A phenylalanine on a loop, beside a stretch of largely hydrophobic strands, marks this site on the target, a bacterial Gp49 family protein.

Target sequence: MTEQEIENYITGNKLEAPRLTPEYIDSLIISEDYYHFPGTNIVVCCLLVKNKFGVIGESSCVSDDNFDIELGKKISFENARDKIWMLEGYLLKEKLYENASD

Starting minibinder, 87 residues: MSLEEILEEVDRAVEEGDVEGMQRAQALLQQYQARGESEDPAREIALLEERIERLDARLKEMDPVNRTHLILAIAYMVLILFQLKAQ

Co-folded model of the target and the binder:
């Protein structure tokens, strides 16, 4: 059996529970946009995913003297991506629940 | 509820200091975003751009606690704006 045939067999027979990977999560993102709230050190990241749903992440770093827009973008992106992880985790659990009920 | 009606509820909640009203408006914005369809995206973009600018100006005048609630509402408006522009 080829590696692909083995992978299909495991997946098709549910021998290994489906898992979320960083590569899969990142593959869902079709757009990332940023907004800096005027007069603040708050940056939000807006991520759109393939199904057109969106999430927001906010920077939690509050450093008035050392505000760095690039750091704010990085933090807000990671926070938005964490929400995609949570949503996909919920969807995976729901799929597993529905399958087990059959 | 239309986007315009939701934005009017945001305006009212800000004027009255109604925290619960702001939270309801946030939930309505999330539901509106999840729907993901608009019959007139150009009109809705213009509404959002005007309202975001006006509400951002109000942030400086607000008590820090109330400011947090408005920031979340504006963040959802910005998300919808980007969603509409991506269509």
């Amino acid at each position: 059996m080829t590696e692909q045939e083995i992978e299909n067999y495991i997946t098709g027979n549910k021998l290994e529970a489906p898992r979320l990977t960083p590569e899969y999560i990142d593959s869902l993102i079709i757009s990332e946009d940023y907004y800096h709230f005027p007069g603040t050190n708050i940056v939000v990241c807006c991520l759109l995913v393939k199904n057109k749903f969106g999430v927001i992440g906010e920077s939690s770093c509050v450093s008035d003297d050392n505000f760095d827009i690039e750091l704010g973008k990085k933090i807000s992106f990671e926070n938005a991506r964490d929400k995609i992880w949570m949503l996909e985790g919920y969807l995976l659990k729901e799929k597993l629940y529905e399958n087990a009920s059959d | 509820m239309s986007l315009e009606e939701i934005l009017e509820e945001v305006d009212r909640a800000v004027e009255e200091g109604d925290v619960e009203g702001m939270q309801r408006a946030q939930a309505l914005l999330q539901q509106y975003q999840a729907r993901g369809e608009s019959e007139d995206p150009a009109r809705e973009i213009a509404l959002l751009e005007e309202r975001i600018e006006r509400l951002d100006a109000r942030l400086k005048e607000m008590d820090p606690v109330n400011r947090t609630h408005l920031i979340l509402a504006i963040a959802y408006m910005v998300l919808i704006l980007f969603q509409l522009k991506a269509q």

Every structure and outcome here is a computer's prediction, and none comes from an experiment.

That loop residue is the target's Phe37, initially met by the binder's Leu59, Ile71 and Ile74. Binder helix 4 lies along the strands, helix 3 meets target Tyr35 and Pro38, and helix 2 reaches target Phe53. Each variant is compared with the parent sequence, the best design so far.

## Variant 1

Problem: What follows from A34L in binder helix 2 together with I52N in helix 3?

Solution: Predicted binding is much weaker. Leu34 rests against target Phe53 as alanine does, while Asn52 loses isoleucine's faint contact with target Tyr35. Extra bulk at 34 or polarity at 52 could be responsible, and neither mutation is kept.

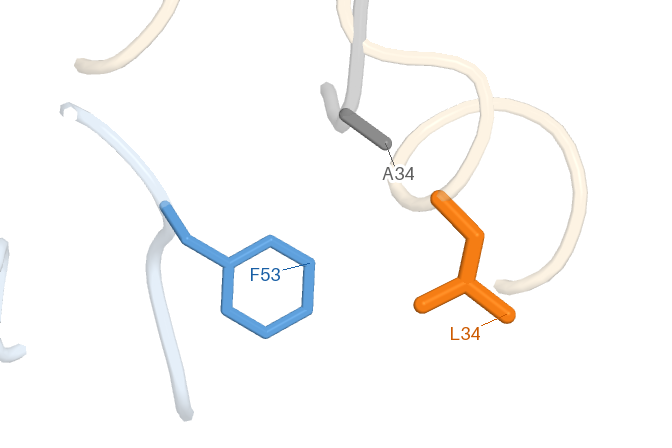
A34L beside target Phe53, with the old side chain gray, the new one orange and target residues blue. Throughout, dashed lines are the polar contacts of just the one model drawn; the text goes by what most predictions agree on, which may be fewer bonds.

## Variant 2

Problem: How does the binder fare with I71H and L79S, both in helix 4?

Solution: Predicted affinity is far lower. In the parent sequence, Ile71 meets target Phe37, and Leu79 covers target Cys46, Gly54, Val55 and Ile56. The variant cannot be placed reliably, plausibly because polar side chains suit these greasy surfaces poorly.

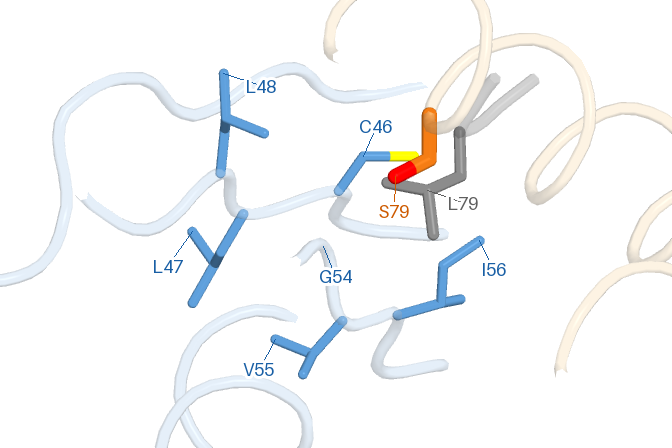
L79S with target Cys46, Gly54, Val55 and Ile56.

## Variant 3

Problem: Helix 4 receives I71F and Q83E. What is the effect?

Solution: The predicted effect is strongly negative. The mutations alter a partner of target Phe37 and the glutamine that hydrogen-bonds to the backbone of target Lys52. No dependable arrangement of the complex emerges, so their new contacts are unknown.

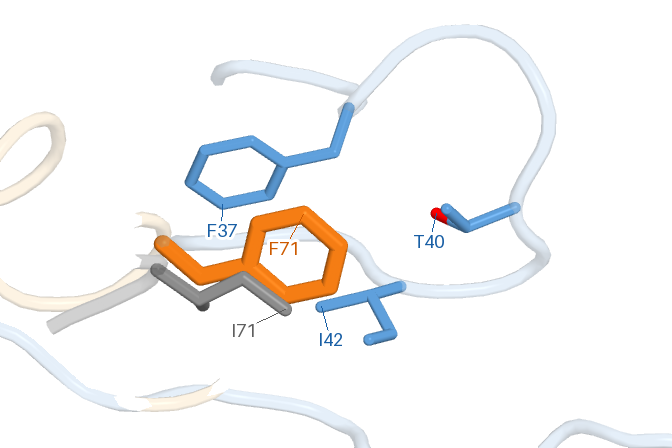
I71F near target Phe37, Thr40 and Ile42.

## Variant 4

Problem: What does Q83E do alone?

Solution: It weakens predicted binding. The residue's hydrogen bond moves from the backbone of target Lys52 to that of Gly54, and binder Ala34 loses target Phe53. Glutamate lacks glutamine's amide donor, which may explain the rearrangement. The milder loss suggests that Phe71 adds to the damage in variant 3.

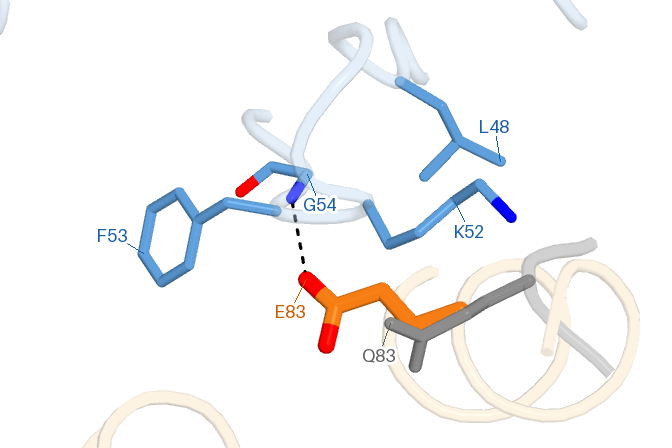
Q83E with target Leu48, Lys52, Phe53 and Gly54.

## Variant 5

Problem: I71W places tryptophan in helix 4. How does affinity respond?

Solution: Predicted affinity is much lower. Trp71 keeps the contact with target Phe37 and also reaches Ile42 and Glu58, so lost contacts do not explain the result. Together with variant 3, it suggests that large rings fit badly here.

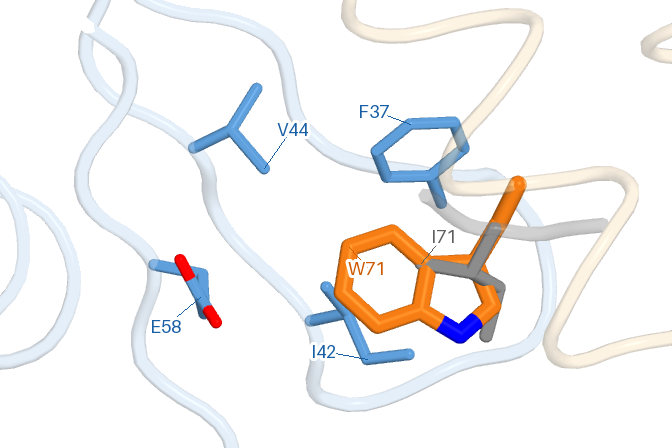
I71W among target Phe37, Ile42, Val44 and Glu58.

## Variant 6

Problem: What comes of combining V78I, L79A and A86S along helix 4?

Solution: The result is far weaker predicted binding, with no trustworthy placement. In the parent sequence, Val78 touches target Tyr35 and Ala86 grazes target Leu48. Shortening Leu79 probably uncovers its hydrophobic patch, echoing variant 2, although neither variant isolates that position.

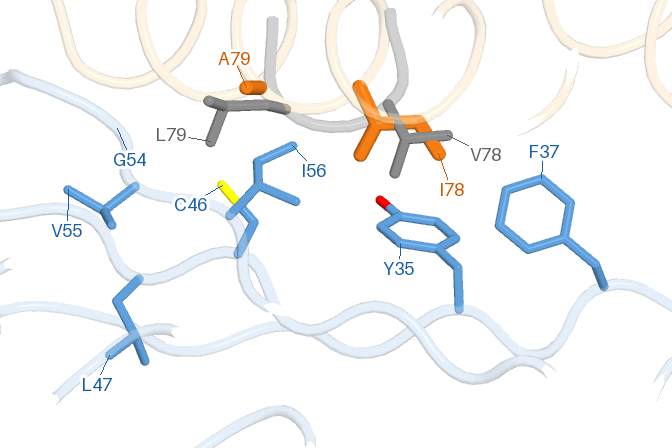
L79A and V78I with target Tyr35, Cys46, Gly54 and Ile56.

## Variant 7

Problem: L79I exchanges leucine for its isomer. What happens?

Solution: Predicted affinity is lower. Ile79 retains target Cys46, Gly54 and Ile56 but loses Val55, and binder Gln83 shifts its hydrogen bond from target Lys52 to Gly54. Shape seems to matter alongside hydrophobicity, since isoleucine branches closer to the backbone.

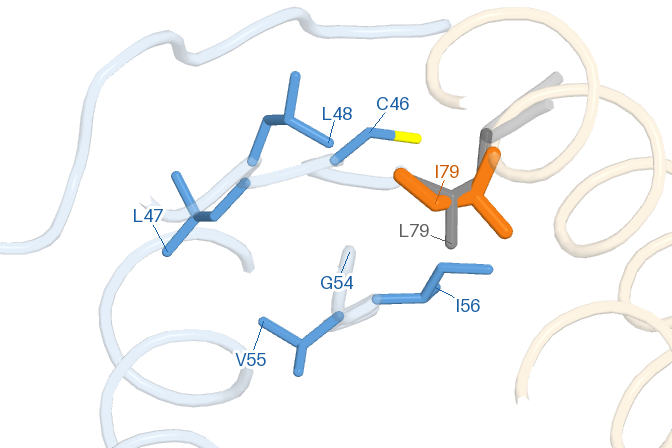
L79I with target Cys46, Gly54, Val55 and Ile56.

## Variant 8

Problem: How do A34I in helix 2 and I52V and D56K in helix 3 act together?

Solution: Their predicted effect is negative. Asp56 hydrogen-bonds to target Tyr35 and touches Pro38, whereas Lys56 finds no lasting partner. Val52 has none either, and Ile34 only brushes target Phe53. The lost hydrogen bond is one plausible cause.

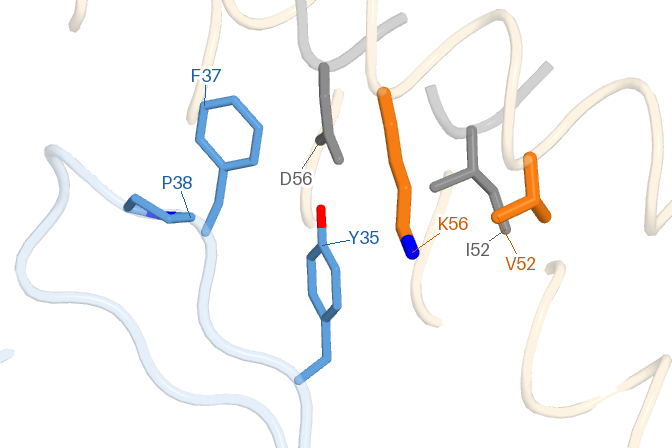
D56K and I52V near target Tyr35, Phe37 and Pro38.

## Variant 9

Problem: What does A34K, alone in helix 2, do to binding?

Solution: Predicted binding is weaker. Lys34 hardly reaches target Phe53, and binder Val78 loses target Tyr35. Every larger residue tried at 34 accompanies a loss, suggesting that a small one lets the helices settle better.

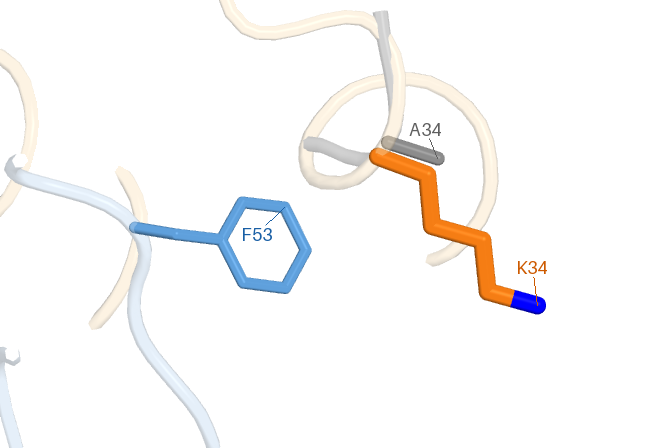
A34K beside target Phe53, with the old binder superimposed on the new pose.

## Variant 10

Problem: A75G removes a methyl group from helix 4. What follows?

Solution: Predicted binding is stronger, and A75G joins the parent sequence. Ala75 skims target Phe37, Val44 and Ile56, while Gly75 skims these and Cys46. Binder Gln33 gains hydrogen bonds to the target backbone at Lys52 and Gly54, as Gln83 loses its bond to Lys52. Glycine usually destabilizes a helix, but here it may allow a closer fit.

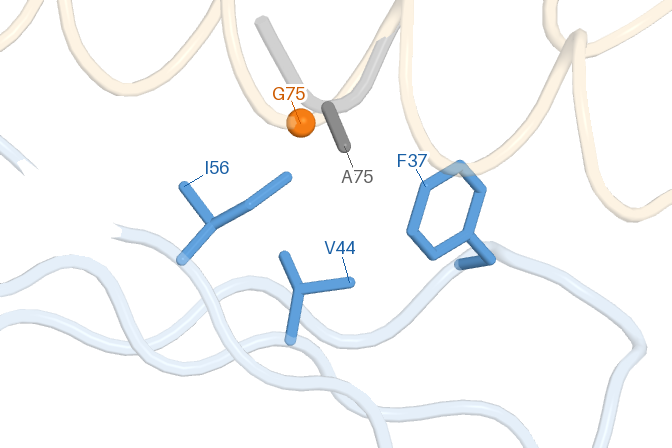
A75G facing target Phe37, Val44 and Ile56.

## Variant 11

Problem: What results from D56E and K60E in helix 3, plus Y76W in helix 4?

Solution: This combination lowers predicted affinity. Glu56 preserves the hydrogen bond to target Tyr35 but touches Phe37 instead of Pro38. Glu60 loses lysine's light contact with target Pro38 and Gly39, while Trp76 meets target Gly54 as well as Ile56. These contacts single out no cause.

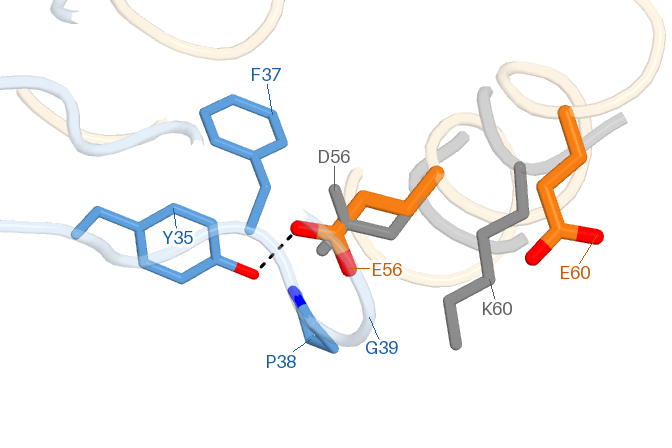
D56E and K60E with target Tyr35, Phe37, Pro38 and Gly39.

## Variant 12

Problem: How does Y76W behave by itself?

Solution: Its predicted effect is negative, so it may account for some of the previous loss. Tryptophan again keeps tyrosine's contact with target Ile56 and adds Gly54. The contacts leave the penalty unexplained.

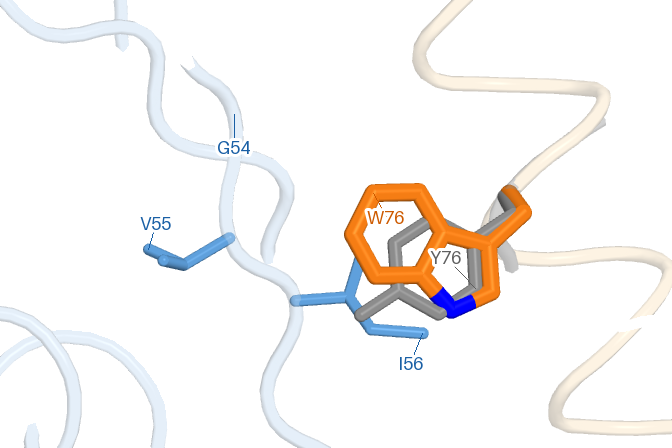
Y76W beside target Gly54, Val55 and Ile56.

## Variant 13

Problem: I71V and L72R change neighbors in helix 4. Which way does affinity move?

Solution: Predicted affinity is higher, and both mutations are carried forward. Val71 holds target Phe37 and Ile42, as Ile71 does in the parent sequence. Position 72 trades leucine's contact with target Ile56 for a salt bridge from arginine to target Glu58. That charge pairing is the likelier cause, though the smaller valine may contribute.

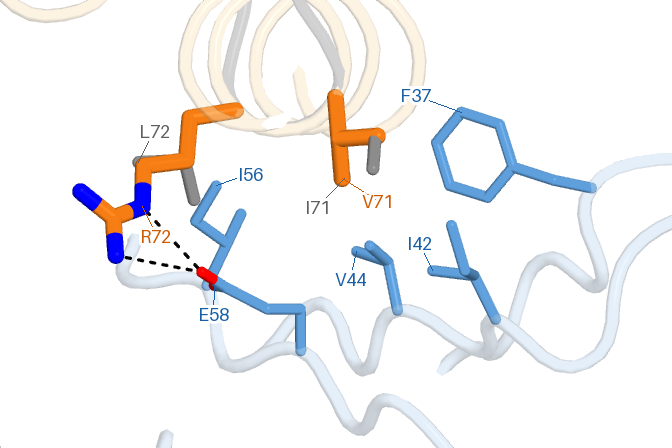
I71V and L72R with target Phe37, Ile42, Ile56 and Glu58.

## Variant 14

Problem: What is the net effect of D56S in helix 3 with Y76W and L81R in helix 4?

Solution: Predicted binding is essentially unchanged, so the parent sequence stays. Ser56 keeps the hydrogen bond to target Tyr35, Trp76 remains against target Ile56, and position 81 has no stable partner before or after. Binder Ile52 gains target Tyr35, while Phe82 leaves target Cys46 and gains Ser31 and Glu32. The other mutations may be offsetting a cost from tryptophan.

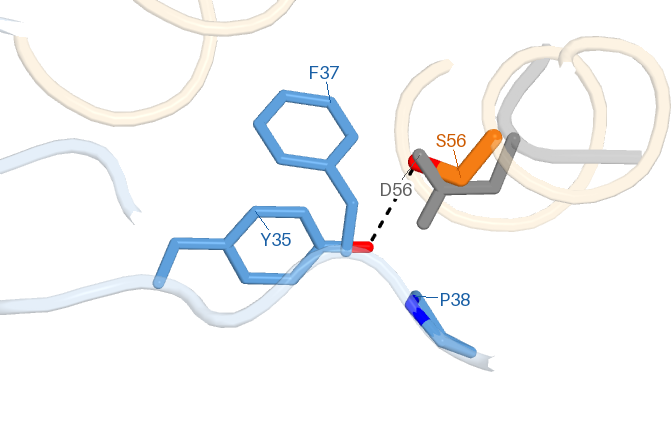
D56S near target Tyr35, Phe37 and Pro38.

## Variant 15

Problem: What happens when Y76W accompanies E8A and E15D in helix 1?

Solution: Weaker binding is predicted. Neither helix 1 position engages the target before or after, and Trp76 lies against target Gly54 and Ile56. The resemblance to variant 12 points toward tryptophan.

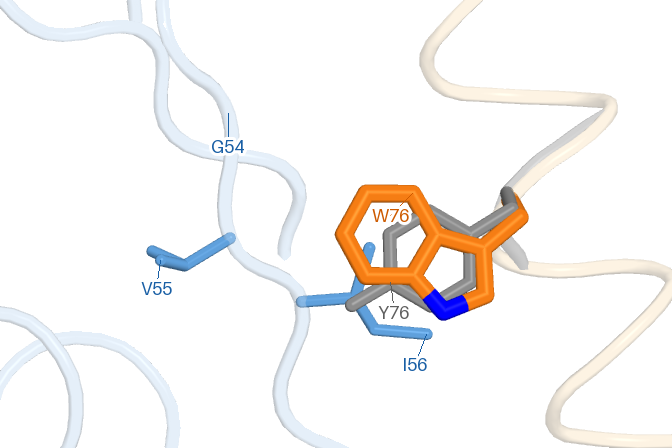
Y76W with target Gly54, Val55 and Ile56.

## Variant 16

Problem: How does Q26E in helix 2 combine with D56S and L81R?

Solution: The predicted effect is positive, and all three mutations are kept. Like aspartate, Ser56 touches and hydrogen-bonds to target Tyr35. Binder Ile52 now meets that ring too, and Phe82 exchanges target Cys46 for Ser31. Positions 26 and 81 still make no lasting contact. The smaller serine may leave room for this repacking, but its contribution is not isolated.

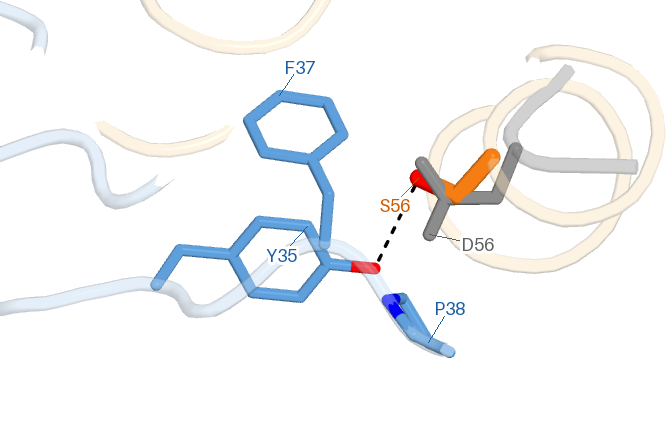
D56S beside target Tyr35, Phe37 and Pro38.

## What this target wants

Variant 16 is the best design overall. It carries Q26E, D56S, I71V, L72R, A75G and L81R, with a confidently modelled interface and far stronger predicted binding than the start.

Final sequence: MSLEEILEEVDRAVEEGDVEGMQRAEALLQQYQARGESEDPAREIALLEERIERLSARLKEMDPVNRTHLVRAIGYMVLIRFQLKAQ

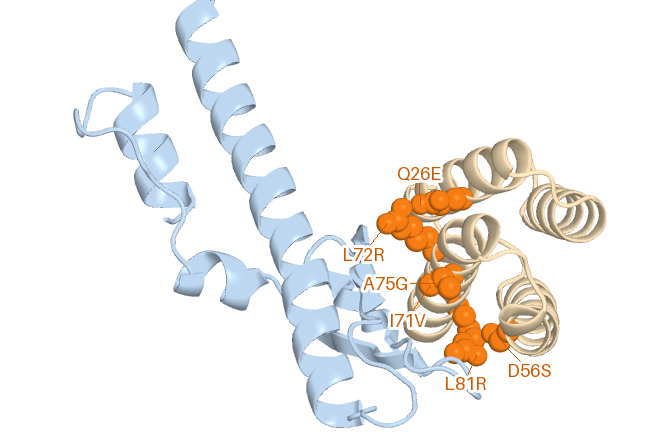
The final complex, with the target pale blue, the binder pale orange and side chains that differ from the start as orange spheres.

The predictions favor a hydrophobic binder face with carefully sized side chains. Leucine at 79 covers the target patch around Cys46 and Ile56, with glycine at 75 and tyrosine at 76 nearby. Aliphatic residues at 59, 71 and 74 surround target Phe37. Binder Ile52 and Val78 meet target Tyr35, and Phe82 spans target Ser31 to Asp33 and Leu48.

Around that face, the predictions favor a small hydrogen-bonding residue at 56 for target Tyr35, arginine at 72 for target Glu58, and glutamines at 33 and 83 for the target backbone. The evidence for 56 and 72 comes only from combined mutations.

They disfavor tryptophan at 71 or 76, isoleucine at 79, lysine at 34 and glutamate at 83. Combined mutations also argue against other rings at 71, bulk at 34 and small residues at 79. A side chain that touches more of this target does not necessarily raise predicted affinity.